The target is Avd, an accessory protein of a diversity-generating retroelement, from a Bacillota bacterium.

Target sequence: MIYYGYQALRHFPKSERHTSAAEIKKCMFRVRRLIITANKRFYKKNTLEELDIEKTVLMYHLRQAKNLGFLPFKKYTIWIGMLEEIGRMIGGWFKTIKK

The binder is an antibody Fv, which starts as: VH: DVQLQESGPSLVKPSQTLSLTCSVTGDSITNGYWSWIRKFPGNRLEYMGYVSTSGFALYNPSLKSRISITRDTSKNQYYLDLNSVTTEDTATYYCANLIRDYWGQGTLVTVSA VL: DIVLTQSPATLSVTPGNSVSLSCRASQSVDIRLHWYQQKSHESPRLLIKYADDLESGIPSRFSGSGSGTDFTLSINSVETEDFGMYFCQQRYSNVYTFGGGTKLEIK

Folding the sequences together gives this model.
């Protein structure tokens, strides 16, 4: 996901590289950090809830970038698909974690 | 120990903006997700929205055209602005961090002419 | 929005008896259902998180069960300090919602 995100962000207009693209990049790294933290922690439910929130924030950023024309629809669709897969992973984790 | 304290006016006139402050001590508002919740007369609770670790806010769609949640990290405060209020916005307003189970004491705001 | 329907609206009980409070979701929320207690003039207090996890510092007479759409809060041997409002909350969807509440009162 992060590698794909960097490739997609290269095509943002130069004026948006320090604003919209930077916010998306920060959010991608927060998602990665939360995934790593969830894998390392014994008691994961709070971390998984935080990950779900951060994934949702990233999806809103991507929709905004697509609507403003900074992110082509095809790239937007691929990226959202990766985030939806992360969403299914979160759901699977909640179902397997009982206390 | 983390404490949350709501502050702002207790009386607001219809059509005005309701503005509240949540002051947070014992934790940084750049950590976690910070919410506003309100309780109407008759004991109905409504989730209003949150501000994220980066300052992005997400709102209840029923309020989206009227609500703004912002923050000032230098003061460790976050804010609620609710525009164009009516008497139906009379409620007790709480600031909270739901994941960490931190709640303010609540502040009653009455909207009345 | 995910609607949470709590029943009964009011429950009268003699201290020492046990009770169960119901919360039904309009669609599955998996285990992301939480229970709060609110006494008069106090902030909500978390009792049960993620359907059945007892919050630290909450008496063991409280317990939660359920998943998907049907959830139950149980109180064994109700004490006088337990009277007040009880709310369920889901945090499964992007828009969090609360149930309408159950008032637990002395009979």
């Amino acid at each position: 996901m992060i590698y794909y995100g960097y490739q997609a962000l290269r095509h943002f207009p130069k004026s948006e590289r320090h604003t919209s693209a930077a916010e998306i990049k920060k959010c991608m790294f927060r998602v990665r950090r939360l995934i790593i933290t969830a894998n390392k922690r014994f008691y994961k439910k709070n971390t998984l809830e935080e990950l779900d929130i951060e994934k949702t924030v990233l999806m809103y950023h991507l929709r905004q970038a697509k609507n403003l024309g900074f992110l082509p629809f095809k790239k937007y669709t691929i990226w959202i698909g990766m985030l939806e897969e992360i969403g299914r992973m979160i759901g699977g984790w909640f179902k397997t974690i009982k206390k | 120990d983390v404490q949350l304290q709501e502050s702002g006016p207790s009386l607001v006139k219809p059509s005005q903006t309701l503005s509240l402050t949540c002051s947070v001590t014992g934790d940084s508002i750049t950590n976690g997700y910070w919410s506003w919740i309100r309780k109407f007369p008759g004991n109905r609770l409504e989730y209003m929205g949150y501000v994220s670790t980066s300052g992005f806010a997400l709102y209840n769609p029923s309020l989206k055209s009227r609500i703004s949640i912002t923050r000032d990290t230098s003061k460790n405060q976050y804010y609620l602005d609710l525009n164009s209020v009516t008497t139906e916005d009379t409620a007790t307003y709480y600031c909270a961090n739901l994941i960490r189970d931190y709640w303010g004491q609540g502040t009653l705001v009455t909207v009345s002419a | 929005d995910i609607v949470l329907t709590q029943s009964p609206a009011t429950l009268s009980v003699t201290p020492g008896n046990s009770v169960s409070l119901s919360c039904r979701a309009s669609q599955s929320v998996d285990i992301r259902l939480h229970w709060y207690q609110q006494k008069s003039h106090e902030s909500p207090r978390l009792l049960i998180k993620y359907a059945d996890d007892l919050e630290s510092g909450i008496p063991s007479r409280f317990s939660g069960s359920g998943s998907g759409t049907d959830f139950t809060l149980s109180i064994n041997s109700v004490e006088t300090e337990d009277f007040g409002m009880y709310f369920c909350q889901q945090r499964y969807s992007n828009v969090y919602t609360f149930g309408g509440g159950t008032k637990l009162e002395i009979k």

The site is mostly helical, with acidic Glu49, Glu50, Asp52 and Glu54, basic Arg30 and Lys45, and nonpolar surface from Ile53, Val57, Tyr60 and Phe94. Binder residues are marked heavy or light and numbered sequentially along each chain, not by an antibody scheme; unmarked residues are the target's. All structures and outcomes here come from computation, not from experiment.

What does heavy S54D/D101N do to the starting design?

Result: The pair is predicted to bind better and becomes the current lead. In CDR-H2, heavy Ser54 only grazed Arg30, whereas heavy Asp54 packs against it, forms a salt bridge with it and hydrogen-bonds to His61. That plausibly outweighs the repulsion from nearby Glu23 and Glu54. Heavy position 101 makes no lasting contact either way, though neither edit is tested alone.

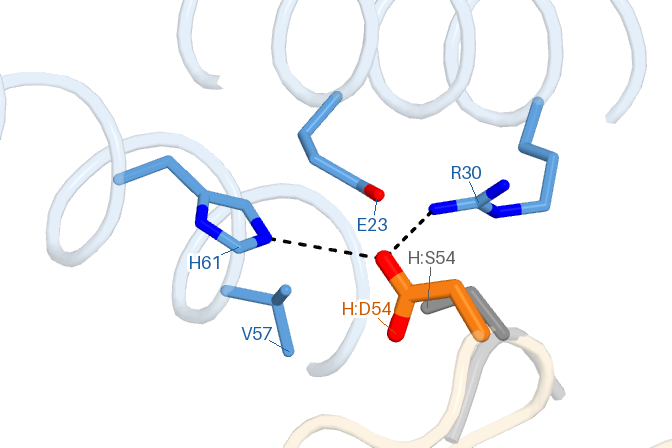
Heavy S54D beside Glu23, Arg30 and His61, with the old side chain gray, the new one orange and target residues blue. Dashes in these pictures mark polar contacts in a single prediction; the text follows the consensus of the predictions, so the two can differ.

How does light Y50W/D53N, in CDR-L2, compare with the current lead?

Result: Predicted binding is worse, and the edits are dropped. Light Tyr50 packed on Lys45 and Phe94 and hydrogen-bonded to Asn46, Glu49 and the Lys45 backbone. Tryptophan holds on to only Glu49 and Phe94, while neutral light Asn53 gives up the salt bridge to Lys45. Either loss could matter, and some heavy-chain contacts disappear too.

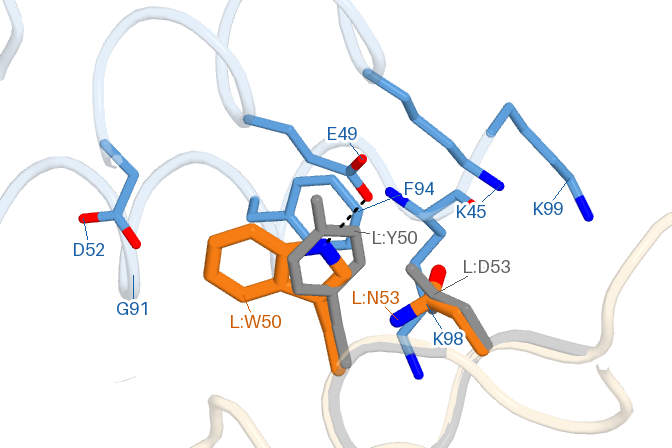
Light Y50W/D53N near Lys45, Glu49 and Phe94, with the old binder laid onto the new pose.

What happens with heavy F56M?

Result: The design is predicted to bind about the same, so the current lead stays. Methionine lies against Val57, Tyr60 and His61 just as heavy Phe56 did. This patch seems to need nonpolar bulk more than an aromatic ring.

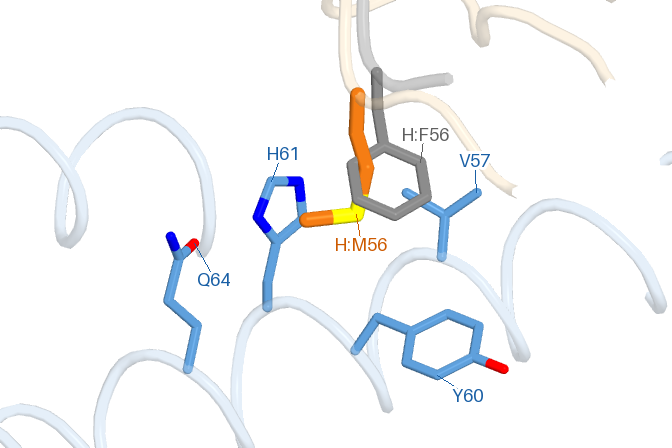
Heavy F56M against Val57, Tyr60 and His61.

And heavy R100Q, in CDR-H3?

Result: Predicted binding hardly changes, and the edit is not kept. Heavy Arg100 formed a salt bridge with Glu50, while glutamine merely brushes Asn46 and Glu50. A salt bridge can apparently add little, perhaps because water competes for both charges.

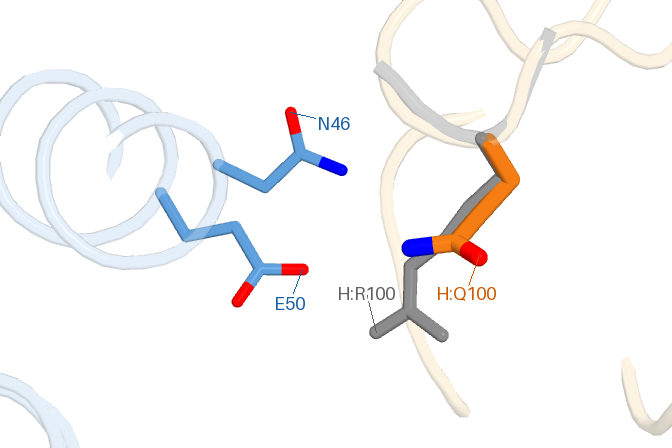
Heavy R100Q near Asn46 and Glu50.

Where does light D30A/R91W take the design?

Result: It is predicted to bind far worse and is discarded. Light Arg91, in CDR-L3, both packed on Glu49 and paired with its charge; tryptophan scarcely reaches it. Light Asp30 had only a glancing contact with Lys95, and alanine has none. The lost salt bridge is the likelier cause, but this trial cannot separate the edits.

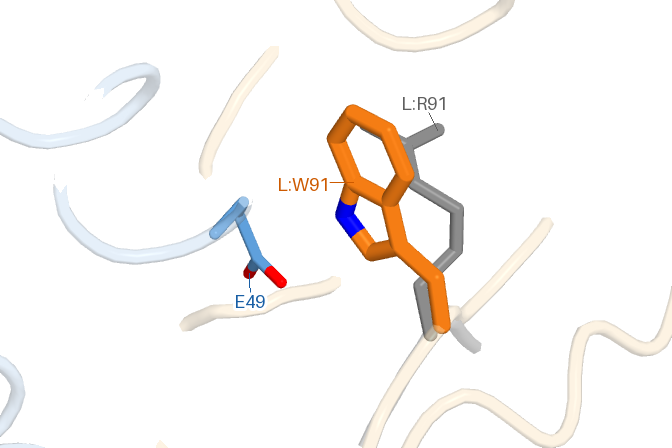
Light R91W beside Glu49.

What comes of heavy D54Q/I99N?

Result: This variant is predicted to bind far worse, and the current lead stands. Glutamine removes the charge that paired heavy Asp54 with Arg30. Asparagine puts a polar amide where heavy Ile99 rested on Asn46, Glu49 and Glu50. No reliable pose emerges, so the new contacts and each edit's share are unknown.

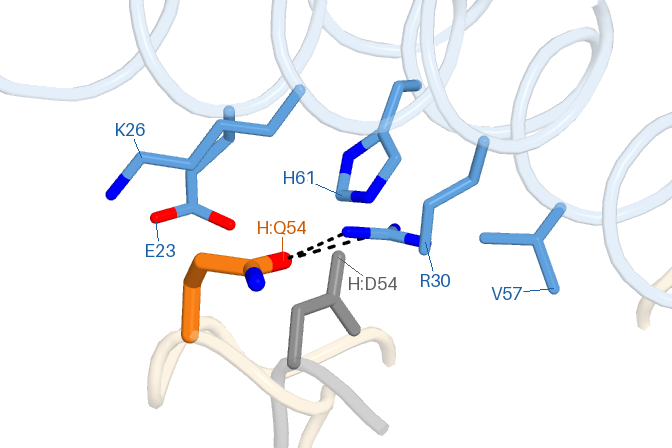
Heavy D54Q with Glu23, Arg30 and His61.

How does heavy S52V with light Y50N fare?

Result: The combination is predicted to bind worse and is set aside. Heavy Val52 packs on Val57, which serine only skimmed, and light Asp52 gains a salt bridge to Lys98. Light Asn50, however, loses tyrosine's packing and hydrogen bonds, seemingly too short to make them. Together with the tryptophan trial, this suggests that tyrosine fits here, although both replacements came with another edit.

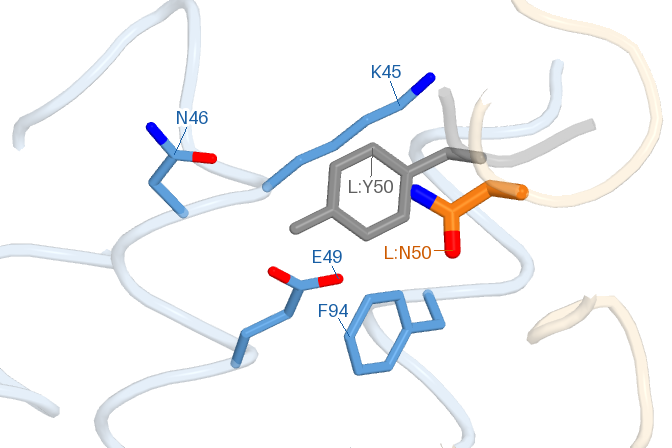
Light Y50N among Lys45, Asn46, Glu49 and Phe94.

What about heavy Y50L, in CDR-H2?

Result: With leucine the design is predicted to bind better, and it becomes the current lead. Both side chains pack on Ile53, so the visible differences lie elsewhere. Heavy Ser52 gains a hydrogen bond to Glu54 and heavy Leu58 now packs on Val57, while hydrogen bonds from heavy Tyr33 to the Glu50 backbone and from heavy Asp54 to His61 are lost. The smaller side chain may let the loop settle more comfortably against the helix.

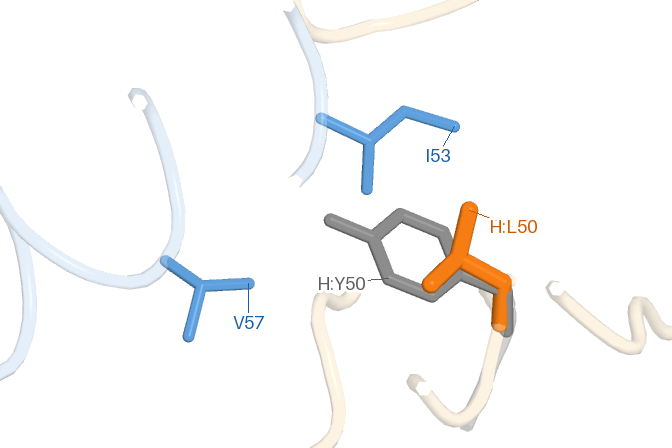
Heavy Y50L next to Ile53 and Val57.

What is the effect of heavy L58I with light V95T?

Result: Predicted binding is essentially level, and neither edit is carried forward. Heavy Leu58 covered Thr56, Val57 and Tyr60, whereas isoleucine, which branches nearer the backbone, covers only Tyr60. That may be enough. Light position 95 has no stable target contact before or after.

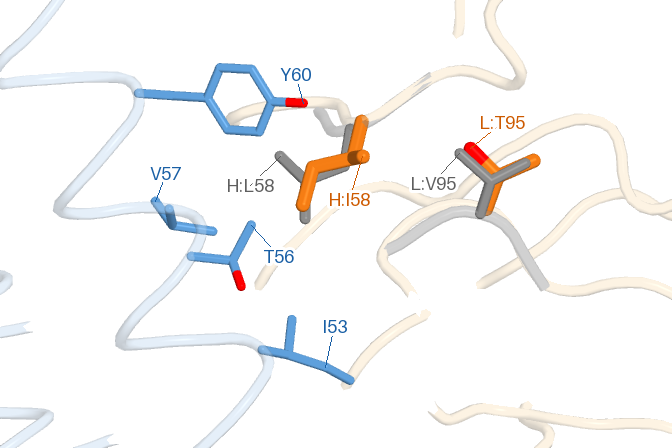
Heavy L58I and light V95T, with Ile53, Thr56, Val57 and Tyr60.

How does heavy R100K compare?

Result: It is predicted to bind much as the current lead does and is not adopted. Lysine keeps the positive charge but loses the salt bridge to Glu50, making no persistent contact. As with glutamine, that pairing looks dispensable.

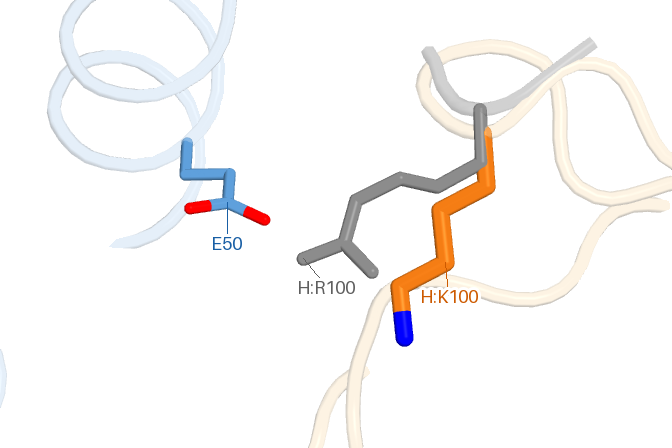
Heavy R100K near Glu50.

What follows from heavy S52G with light D52E?

Result: No real change in binding is predicted, so the current lead remains. Glycine lacks the hydroxyl through which heavy Ser52 bonded to Glu54. Light Asp52 had no steady partner in this lead, and the longer glutamate only just reaches Lys98. Neither interaction appears to carry much weight.

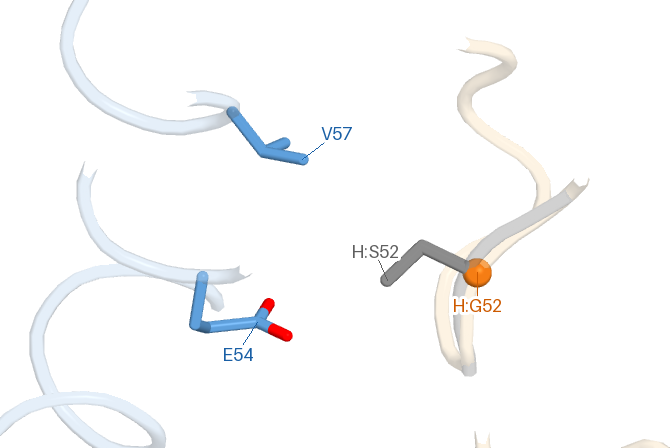
Heavy S52G beside Glu54 and Val57.

What if the edits are heavy S52Y and light R32W?

Result: Far worse binding is predicted, and both are dropped. Heavy Ser52 was a small hydrogen-bond partner for Glu54. Light Arg32, in CDR-L1, formed a salt bridge with the target's Asp52 and lay against Phe94. Crowding by either ring, or loss of that charge pair, could be responsible, but the pose is too uncertain to tell.

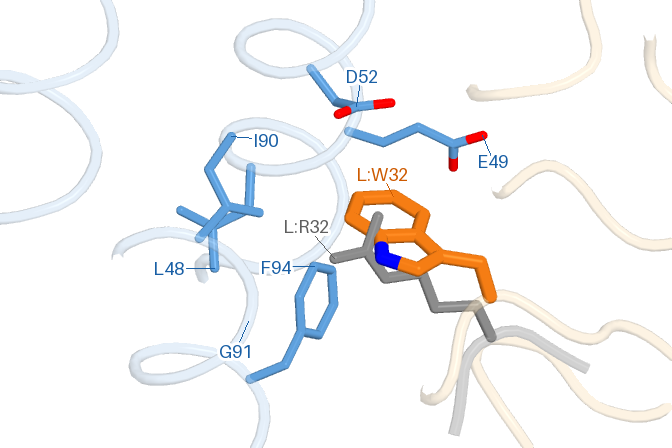
Light R32W with the target's Glu49, Asp52, Ile90 and Phe94.

What does light I31D/N94S do?

Result: The design is predicted to bind about equally well, and the edits are not kept. Light Ile31 packed on Lys45 and Phe94. Aspartate trades that for a salt bridge to Lys45, while light Asp53 loses its own, so the lysine in effect changes partners. Light position 94 only brushes Thr56 with either side chain.

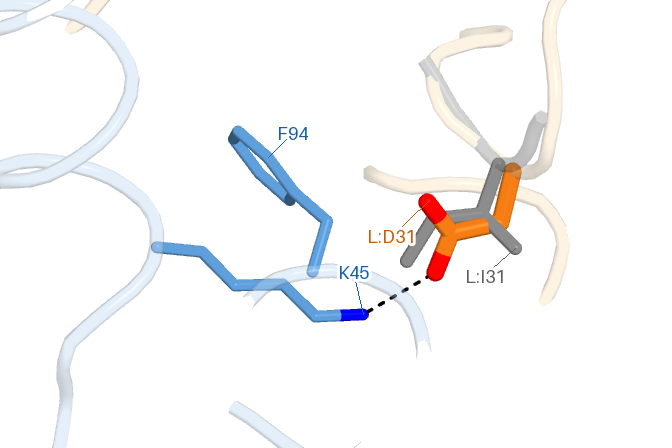
Light I31D near Lys45 and Phe94.

And light R91F on its own?

Result: It is predicted to bind far worse, leaving the current lead in place. Phenylalanine still packs on Glu49 but cannot form arginine's salt bridge. This single edit isolates the position and agrees with the earlier tryptophan variant: Glu49 appears to need a positive partner here, and aromatic bulk is no substitute.

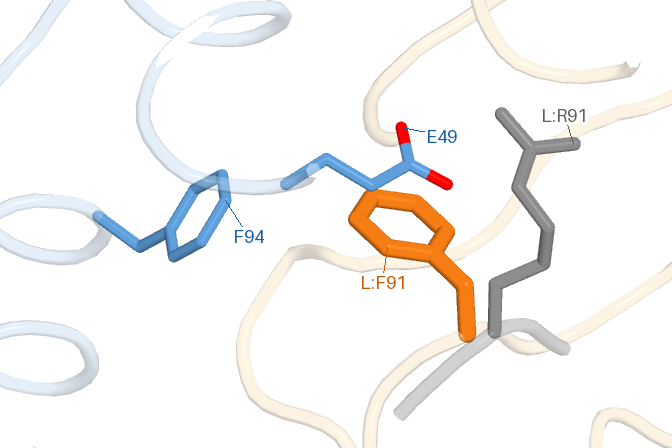
Light R91F with Glu49 and Phe94.

What happens when heavy S52G joins light N94S?

Result: Predicted binding stays about where it was, and the current lead is retained. The hydrogen bond from heavy Ser52 to Glu54 goes, heavy Thr53 picks up packing on Arg30, and light Ser94 grazes Thr56 as asparagine did. Both positions seem to accept smaller residues.

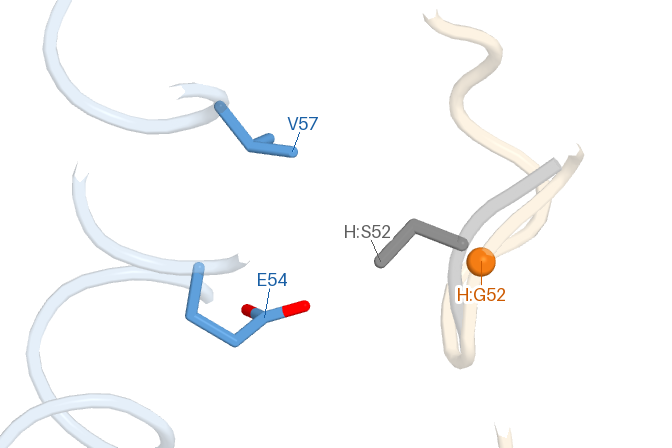
Heavy S52G near Glu54 and Val57.

How does heavy T53H/R100K turn out?

Result: The pair is predicted to bind worse and is discarded. Histidine keeps heavy Thr53's hydrogen bond to Glu54 and adds packing and a hydrogen bond with Arg30, while heavy Ser52 loses its bond to Glu54. Heavy Lys100 again lets go of Glu50, but that edit alone was neutral, which points to the histidine. Its contacts do not explain the decline.

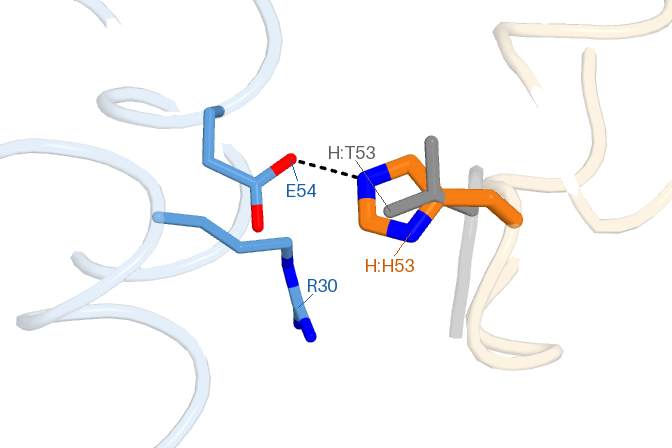
Heavy T53H with Arg30 and Glu54.

What does heavy S52G do by itself?

Result: The variant is predicted to bind about the same, and serine stays. Glycine again gives up the hydrogen bond to Glu54, now with no companion edit to mask a cost. Heavy Tyr33 and heavy Thr53 also bond to that glutamate in the current lead, which may make the serine redundant.

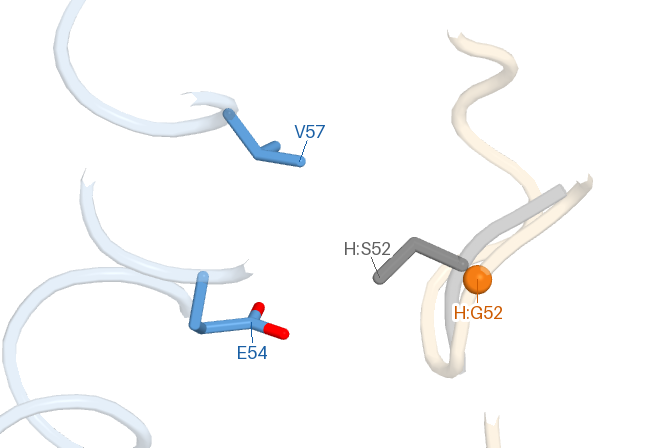
Heavy S52G alone, with Glu54 and Val57.

The best design overall carries heavy Y50L/S54D/D101N. It is predicted to bind far better than the start, with moderate confidence in the modelled interface.

Final sequence: VH: DVQLQESGPSLVKPSQTLSLTCSVTGDSITNGYWSWIRKFPGNRLEYMGLVSTDGFALYNPSLKSRISITRDTSKNQYYLDLNSVTTEDTATYYCANLIRNYWGQGTLVTVSA VL: DIVLTQSPATLSVTPGNSVSLSCRASQSVDIRLHWYQQKSHESPRLLIKYADDLESGIPSRFSGSGSGTDFTLSINSVETEDFGMYFCQQRYSNVYTFGGGTKLEIK

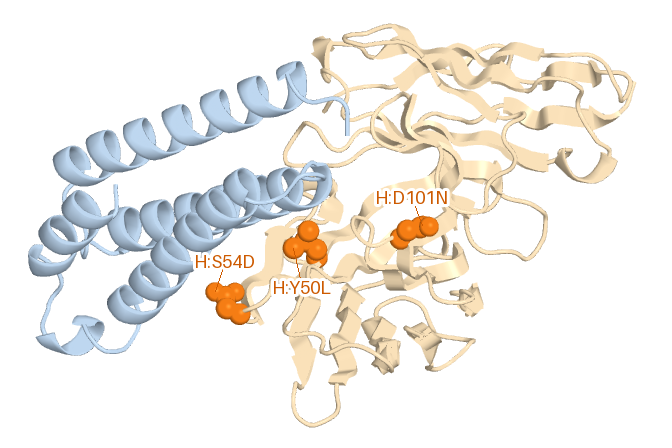
The whole final complex, with the target pale blue, the binder pale orange and side chains that differ from the start as orange spheres.

So what does this target want? The predictions most clearly favor arginine at light 91, paired with Glu49. They also favor leucine over tyrosine at heavy 50, against Ile53, and nonpolar side chains at heavy 56 and 58 suit the Val57 and Tyr60 patch.

On the less direct evidence of paired edits, they favor aspartate at heavy 54 facing Arg30, isoleucine at heavy 99, arginine at light 32 for the target's Asp52 and Phe94, and tyrosine at light 50 for Lys45, Asn46, Glu49 and Phe94. Lys45 seems content with an aspartate at either light 53 or light 31. Heavy Tyr33 lies on Glu50, Ile53 and Glu54 but is never varied.

Heavy 100 tolerates glutamine or lysine, heavy 52 glycine, and light 94 serine. The predictions argue against aromatic rings at light 91 and, more tentatively, against bulkier residues at heavy 52, heavy 53 and light 32. Above all, they favor judging each contact by its position: giving up the salt bridge to Glu50 costs almost nothing, while replacing the arginine that pairs with neighboring Glu49 costs a great deal.